Designing a minibinder against a bacterial zinc ribbon domain-containing protein

The target is a zinc ribbon domain-containing protein from bacteria.

Target sequence: MKLENRKQCPYCAEIIDNKAIICKYCQSIIGGGSVEKAGALVRVRVKTYEKIYSGDIFVPQHLDRVSDVINDSRHFIILINAKEESKTTDTPVGFLAINKTIIEWVRLIGT

Starting binder sequence: MKKRRKKLLKVMYKEAKKVKSKKKRKKFLKIAKQMERNLKALEEFAKKHLSEEDYEYFLIGNVLASLRQLMEVIPEDEVQKIARKLYKILKEN

Predicted structure:
């Protein structure tokens, strides 16, 4: 791939194909022409009253951080590829919507 | 909701059939089936609890999750071709 046909990922600064829709390094969606349809998945751990879940939360490009999603006016967060964590095993859940009112804390756990 | 989900999955299943390796094709199909389950669950939740704008945000996130999984199965340039097709569908109102 020639240098002049490349661009810098706005999320991780790695050099990627100019036509890339998804960054192969940080796996954010860079989007062609619509800023509101661009963003990244961030892995989080969420504590509710009785259970701990982990999963990916989508952070749109116009928001900088997971905290911006948590503090916005939406009543729910949605975790993708979610699992319920326990001391011994994790149980896959897949799609999980959590009402923000039952959330005790949220932590970033990285990629 | 249902119309766009079907278009997205049609792309996924059509592209899966192009994968020559039986092992990789099975992995691709597993990803497509999981995507289908997740999008159906999102639609059912969205009917009761989400605005159209919020549904759009969560739909994009689900598509991105599937594309990330495909990066592990097929070459990146093929994933980008699929991503462009899916993103075109996502840009349709």
């Amino acid at each position: 791939m020639k240098l002049e046909n490349r661009k810098q990922c706005p999320y991780c600064a790695e050099i990627i194909d100019n036509k890339a829709i998804i960054c192969k390094y940080c796996q954010s969606i860079i989007g062609g022409g619509s800023v509101e349809k661009a963003g990244a998945l961030v892995r989080v751990r969420v504590k509710t009253y009785e259970k701990i879940y982990s999963g990916d939360i989508f952070v749109p490009q116009h928001l900088d951080r997971v905290s911006d999603v948590i503090n916005d006016s939406r009543h729910f967060i949605i975790l993708i590829n979610a699992k319920e964590e326990s001391k011994t095993t994790d149980t896959p859940v897949g799609f999980l919507a959590i009402n923000k009112t039952i959330i005790e804390w949220v932590r970033l756990i990285g990629t | 909701m249902k119309k766009r989900r079907k278009k997205l999955l049609k792309v996924m299943y059509k592209e899966a059939k192009k994968v020559k390796s039986k092992k990789k094709r099975k992995k691709f199909l597993k990803i497509a089936k999981q995507m289908e389950r997740n999008l159906k669950a999102l639609e059912e939740f969205a009917k009761k609890h989400l605005s159209e704008e919020d549904y759009e945000y969560f739909l994009i996130g689900n598509v991105l999750a599937s594309l990330r999984q495909l990066m592990e199965v097929i070459p990146e340039d093929e994933v980008q071709k699929i991503a462009r097709k899916l993103y075109k569908i996502l840009k349709e109102n």

All structures and outcomes here are computed predictions, not laboratory measurements.

1. The binder's mutations are N to D at position 38, R to E at 68 and M to R at 71; against the starting baseline, predicted binding is worse. D38 and R71 gain hydrogen bonds to the backbone of target F95 and I22, respectively, but E68 loses target L41. No single mutation can be blamed, and none is kept.

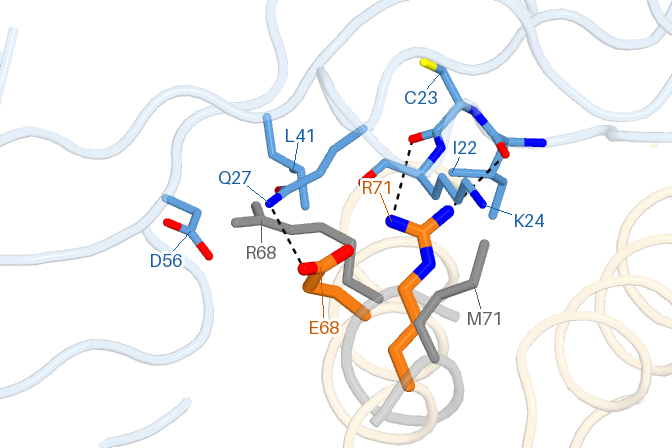
R to E at 68 and M to R at 71, with old side chains gray, new ones orange, and target residues including I22, K24, Q27 and L41 blue. These views use one predicted model apiece and draw its polar contacts as dashes; the text counts only contacts that most of the models share.

2. With F to V at position 45, L to E at 64 and R to Y at 84, the binder is expected to fall far below the baseline. It cannot be placed reliably on the target. L64 ordinarily lies against target I22, I29, A40, L41 and F58, a nonpolar patch that probably suits a carboxylate poorly, though the other mutations may contribute.

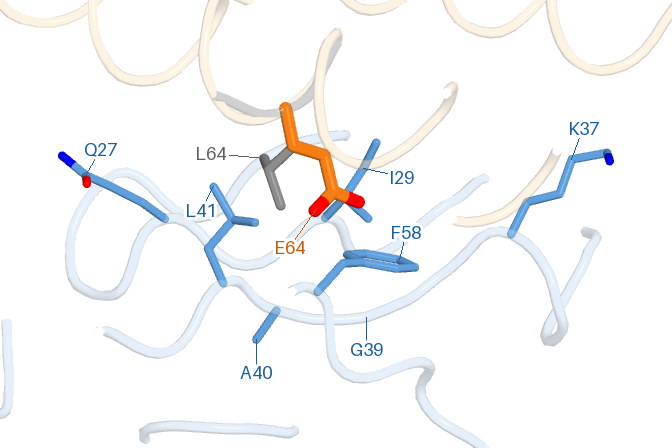
L to E at 64, superimposed on the earlier pose, with target I29, A40, L41 and F58.

3. F to Y at position 58, compared with the baseline, is predicted to enhance affinity. Either ring rests on target I78 from binder helix 3, and the added hydroxyl shows no hydrogen bond to the target. The benefit may be indirect: binder I60 now reaches target I29, while L67 and A83 reach target I22. Y58 joins the baseline.

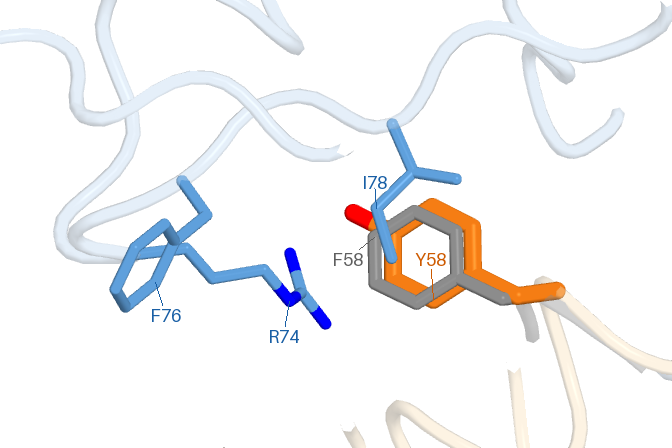
F to Y at 58, with target R74, F76 and I78.

4. This round sets N to D at position 38, R to E at 68 and Q to K at 80 against the baseline: predicted binding is far worse. K80 touches target I21 but lacks the glutamine's hydrogen bonds to the backbone of target I21 and I22. E68 loses its hydrogen bond to target Q27, and D38 stays peripheral. The lost bonds plausibly contribute.

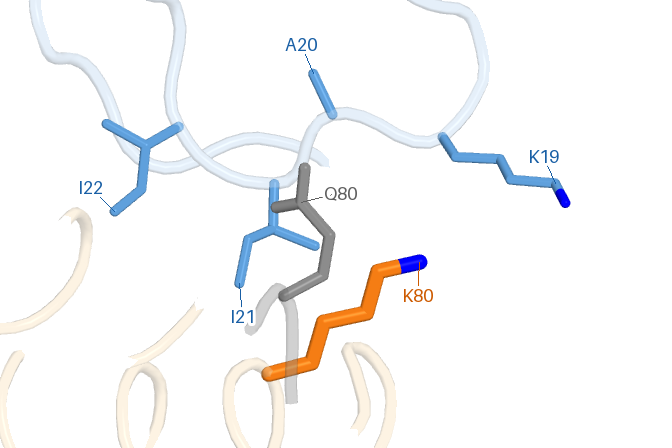
Q to K at 80, with target A20, I21 and I22.

5. As long as it carries G to F at position 61, L to T at 64 and Q to L at 80, the binder is expected to underperform the baseline greatly. No dependable bound arrangement emerges. A ring at 61 may crowd target L41, F58 and I80, threonine offers less nonpolar surface, and leucine cannot reproduce Q80's side-chain hydrogen bonds.

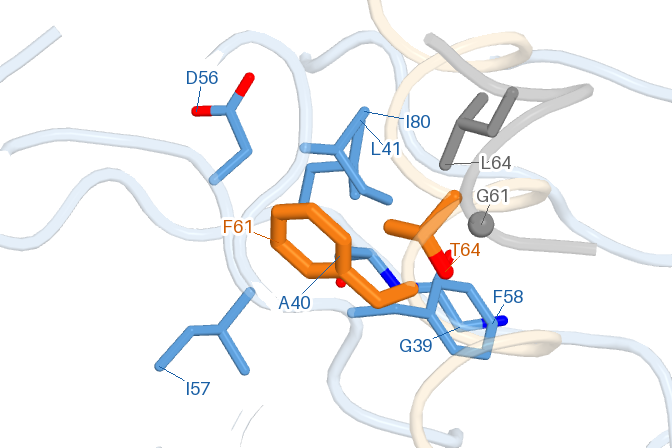
L to T at 64 and G to F at 61, overlaid on the earlier pose, with target L41, F58 and I80.

6. F to L at position 45 is predicted to reduce affinity relative to the baseline. From binder helix 2, F45 spans target F76, I78, F95 and A97. Leucine loses target F95 while keeping the rest, which suggests that this patch rewards a broad ring as well as hydrophobicity.

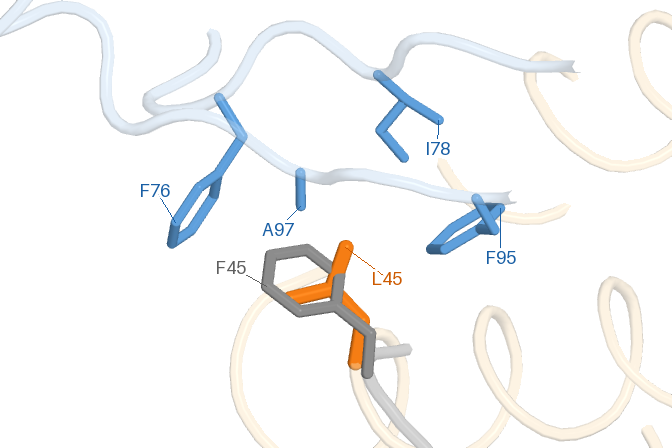
F to L at 45, with target F76, I78, F95 and A97.

7. For E to V at position 56 versus the baseline, computed binding is about equivalent. E56 forms a salt bridge with target K37, whereas valine makes no lasting contact. The ion pair seems to add little, perhaps because water competes for both charges. The baseline keeps E56.

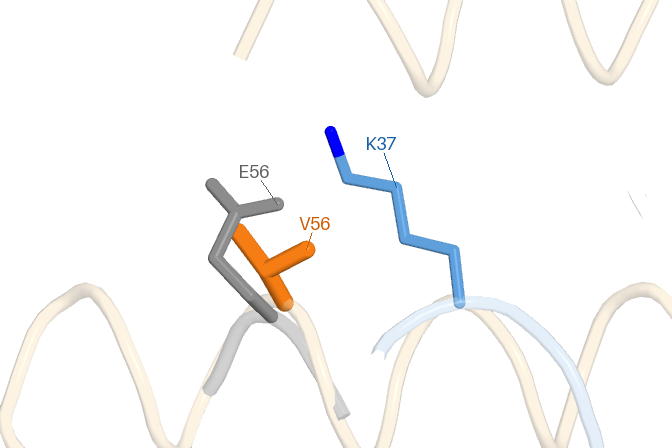
E to V at 56, with target K37.

8. With L to K at position 64, the binder is expected to bind far more weakly than the baseline. Lysine retains target I29 and hydrogen-bonds to the backbone of target G39, but gives up the leucine's other packing. Binder I60 also loses target I29, K37 and F58. This lone mutation suggests that a polar bond cannot repay the cost of charging this hydrophobic site.

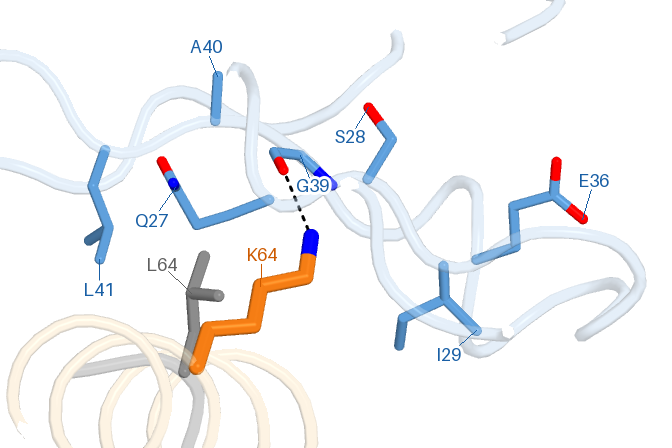
L to K at 64, with target I29, G39, A40 and L41.

9. R to Q at position 68 with Y to K at 87, compared with the baseline, is predicted to lower affinity. Q68 keeps the hydrogen bond to target Q27 but leaves target L41. Y87, on binder helix 4, covers target I21, I29, G31 and K37 and bonds to the K37 backbone; lysine retains only target I21. That broader loss is the likelier cause, though it is not isolated.

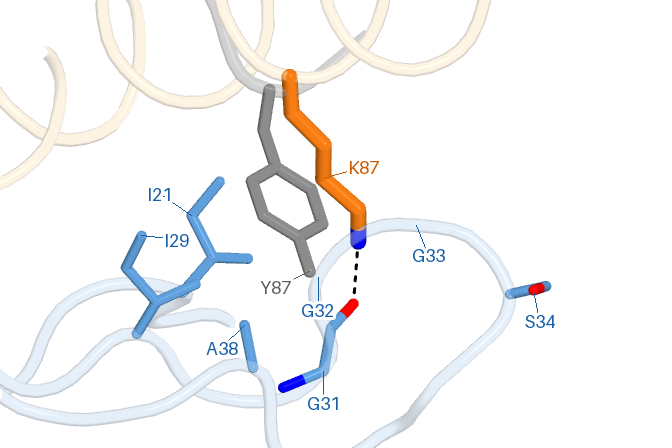
Y to K at 87, with target I21, I29 and G31.

10. The mutations are N to R at position 38 and L to F at 42; against the baseline, modelled binding is worse. R38 only grazes the target. F42 keeps target F95 and adds target I78, which binder F45 loses, so the neighboring rings may compete for one surface.

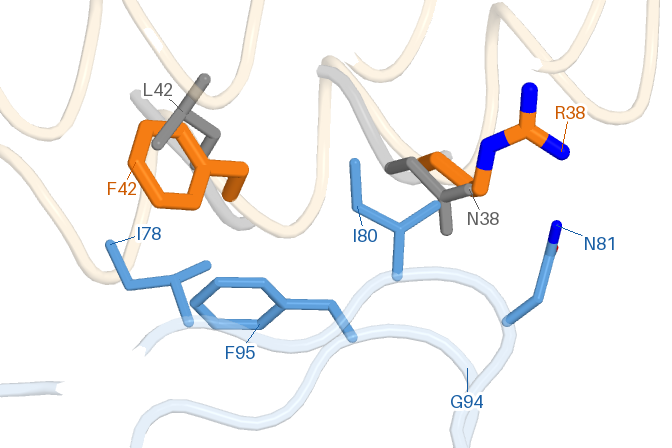
N to R at 38 and L to F at 42, with target I78, N81 and F95.

11. As long as F to I at position 45 is included, the binder is expected to trail the baseline by a wide margin. Isoleucine holds target F95 and A97 but loses F76 and I78. Like leucine, it covers only part of the patch, and branching near the backbone may restrict it further.

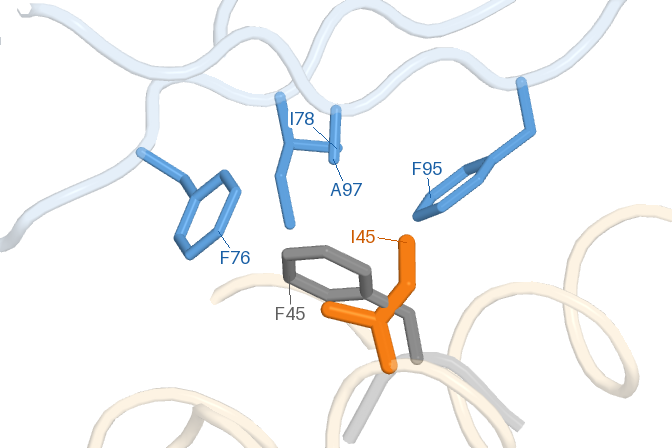
F to I at 45, with target F76, I78, F95 and A97.

12. I to F at position 60 with R to H at 68 is predicted to roughly preserve the baseline's affinity. F60 keeps target K37 but loses target I29 and F58. H68 stays against target Q27, leaves target L41, and hydrogen-bonds instead to the backbone of target C23 and C26. Gains and losses may cancel, and neither mutation is retained.

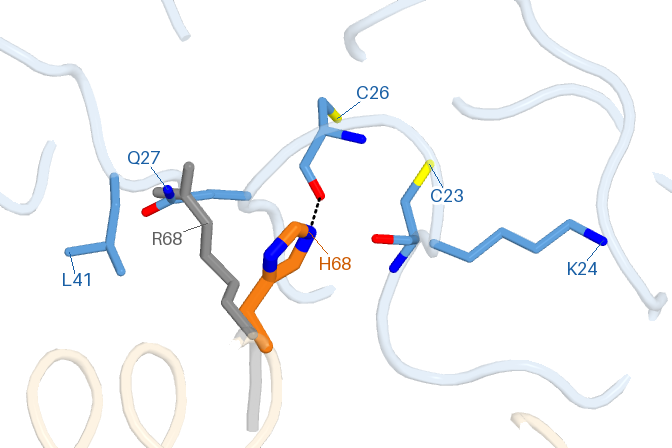
R to H at 68, with target C23, C26, Q27 and L41.

13. For E to K at position 76 versus the baseline, predicted binding is far worse. E76 lies against target K24 and forms a salt bridge with it in some variants. Lysine would plausibly repel that residue, but the complex is too uncertain to confirm this.

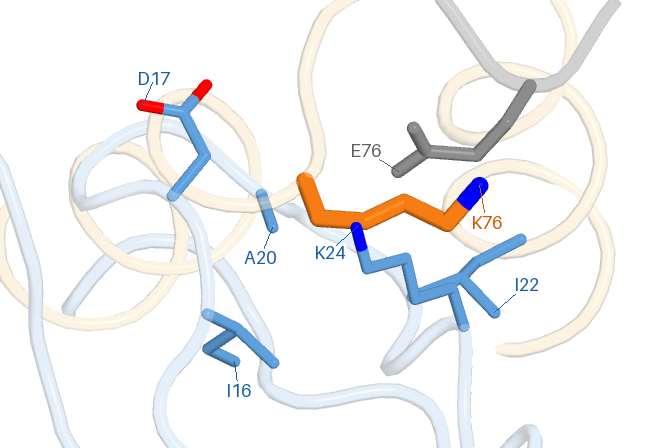
E to K at 76, placed on the earlier pose, with target D17, I22 and K24.

14. With Y to A at position 58 and K to E at 91, the binder is expected to outbind the baseline. A58 only brushes target I78 and I80, so a ring appears dispensable here. K91 has no stable partner, while E91 lightly touches target K37, possibly adding charge attraction. These faint contacts do not settle the cause. Both mutations are carried forward.

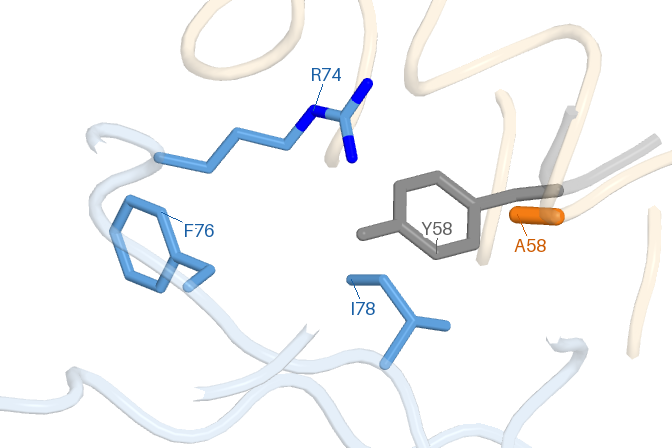
Y to A at 58, with target R74, F76 and I78.

15. Y to F at position 57 with A to E at 83, compared with the baseline, is predicted to reduce affinity. F57 loses target R74 and the hydrogen bond to target H62. E83 loses target I22, and nearby binder Q80 loses its bond to the target I21 backbone. A larger, charged residue at 83 may disturb this close fit, although either mutation could be responsible.

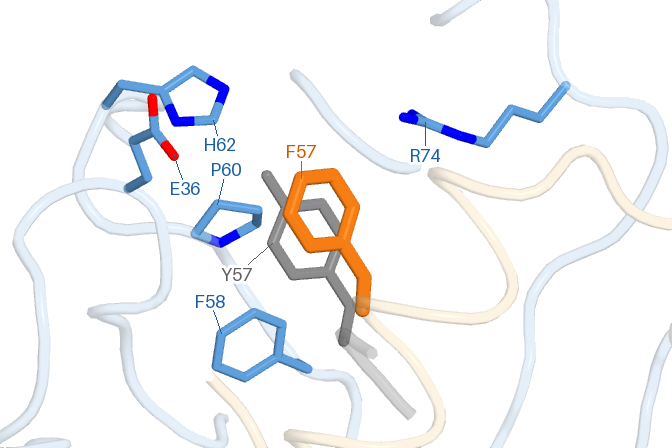
Y to F at 57, with target F58, P60, H62 and R74.

16. This round sets Y to D at position 57, N to V at 62 and R to Q at 68 against the baseline: predicted binding is better. D57 gives up target F58 and H62 but keeps target P60 and forms a salt bridge with target R74. V62 meets target I80 as asparagine does, now with a nonpolar surface. Q68 trades target L41 for a hydrogen bond to the target Q27 backbone. Any of these may help, and all enter the baseline.

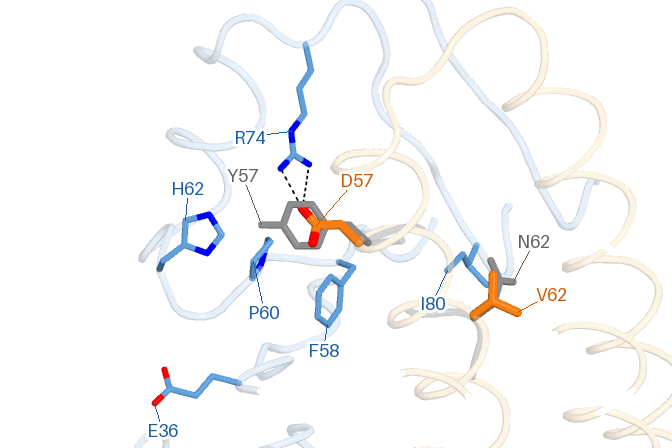
Y to D at 57 and N to V at 62, with target P60, H62, R74 and I80.

17. With N to V at position 38 and Q to V at 80, the binder is expected to fall far short of the baseline. Its position on the target is unresolved. N38 makes only glancing contact, whereas Q80 bonds to the backbone of target I21 and I22. Valine's side chain cannot do so, making position 80 the likelier cause.

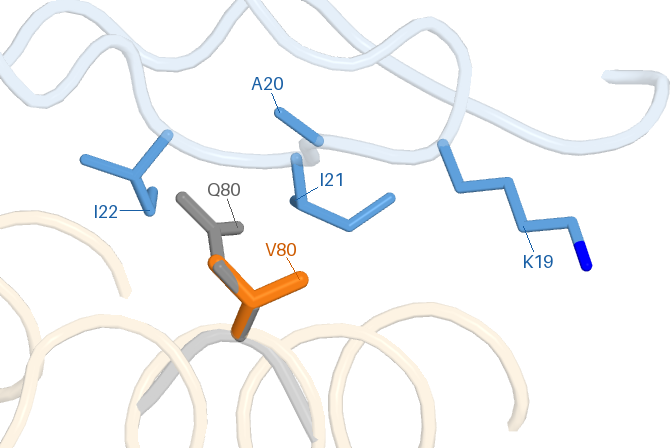
Q to V at 80, superimposed on the earlier pose, with target A20, I21 and I22.

The best design comes from round 16 and is predicted to bind far better than the start, with a confidently modelled interface. Its net mutations are Y to D at position 57, F to A at 58, N to V at 62, R to Q at 68 and K to E at 91.

Final binder sequence: MKKRRKKLLKVMYKEAKKVKSKKKRKKFLKIAKQMERNLKALEEFAKKHLSEEDYEDALIGVVLASLQQLMEVIPEDEVQKIARKLYKILEEN

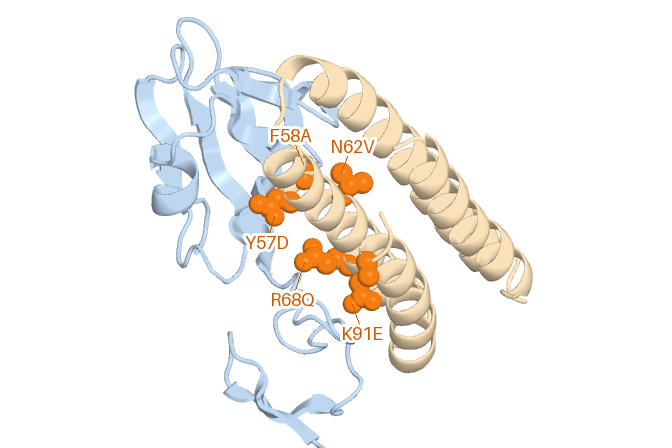
The final complex, with the target pale blue, the binder pale orange and side chains that differ from the start as orange spheres.

The predictions favor a binder with firm hydrophobic anchors: a phenylalanine at 45 across target F76, I78, F95 and A97, and a leucine at 64 against target I29, A40, L41 and F58. They also favor glutamate over lysine at 76, beside target K24. Combined mutations give less direct support for a glutamine at 80 that bonds to the target backbone, a tyrosine at 87 and a small residue at 83.

Around these anchors, the favored combinations place acidic residues at binder positions 57 and 91, near target R74 and K37, compact nonpolar residues at 58 and 62, and a hydrogen-bonding side chain at 68. The predictions argue against aliphatic replacements at 45, charge at 64, positive charge at 76 and, more tentatively, replacing the amide at 80.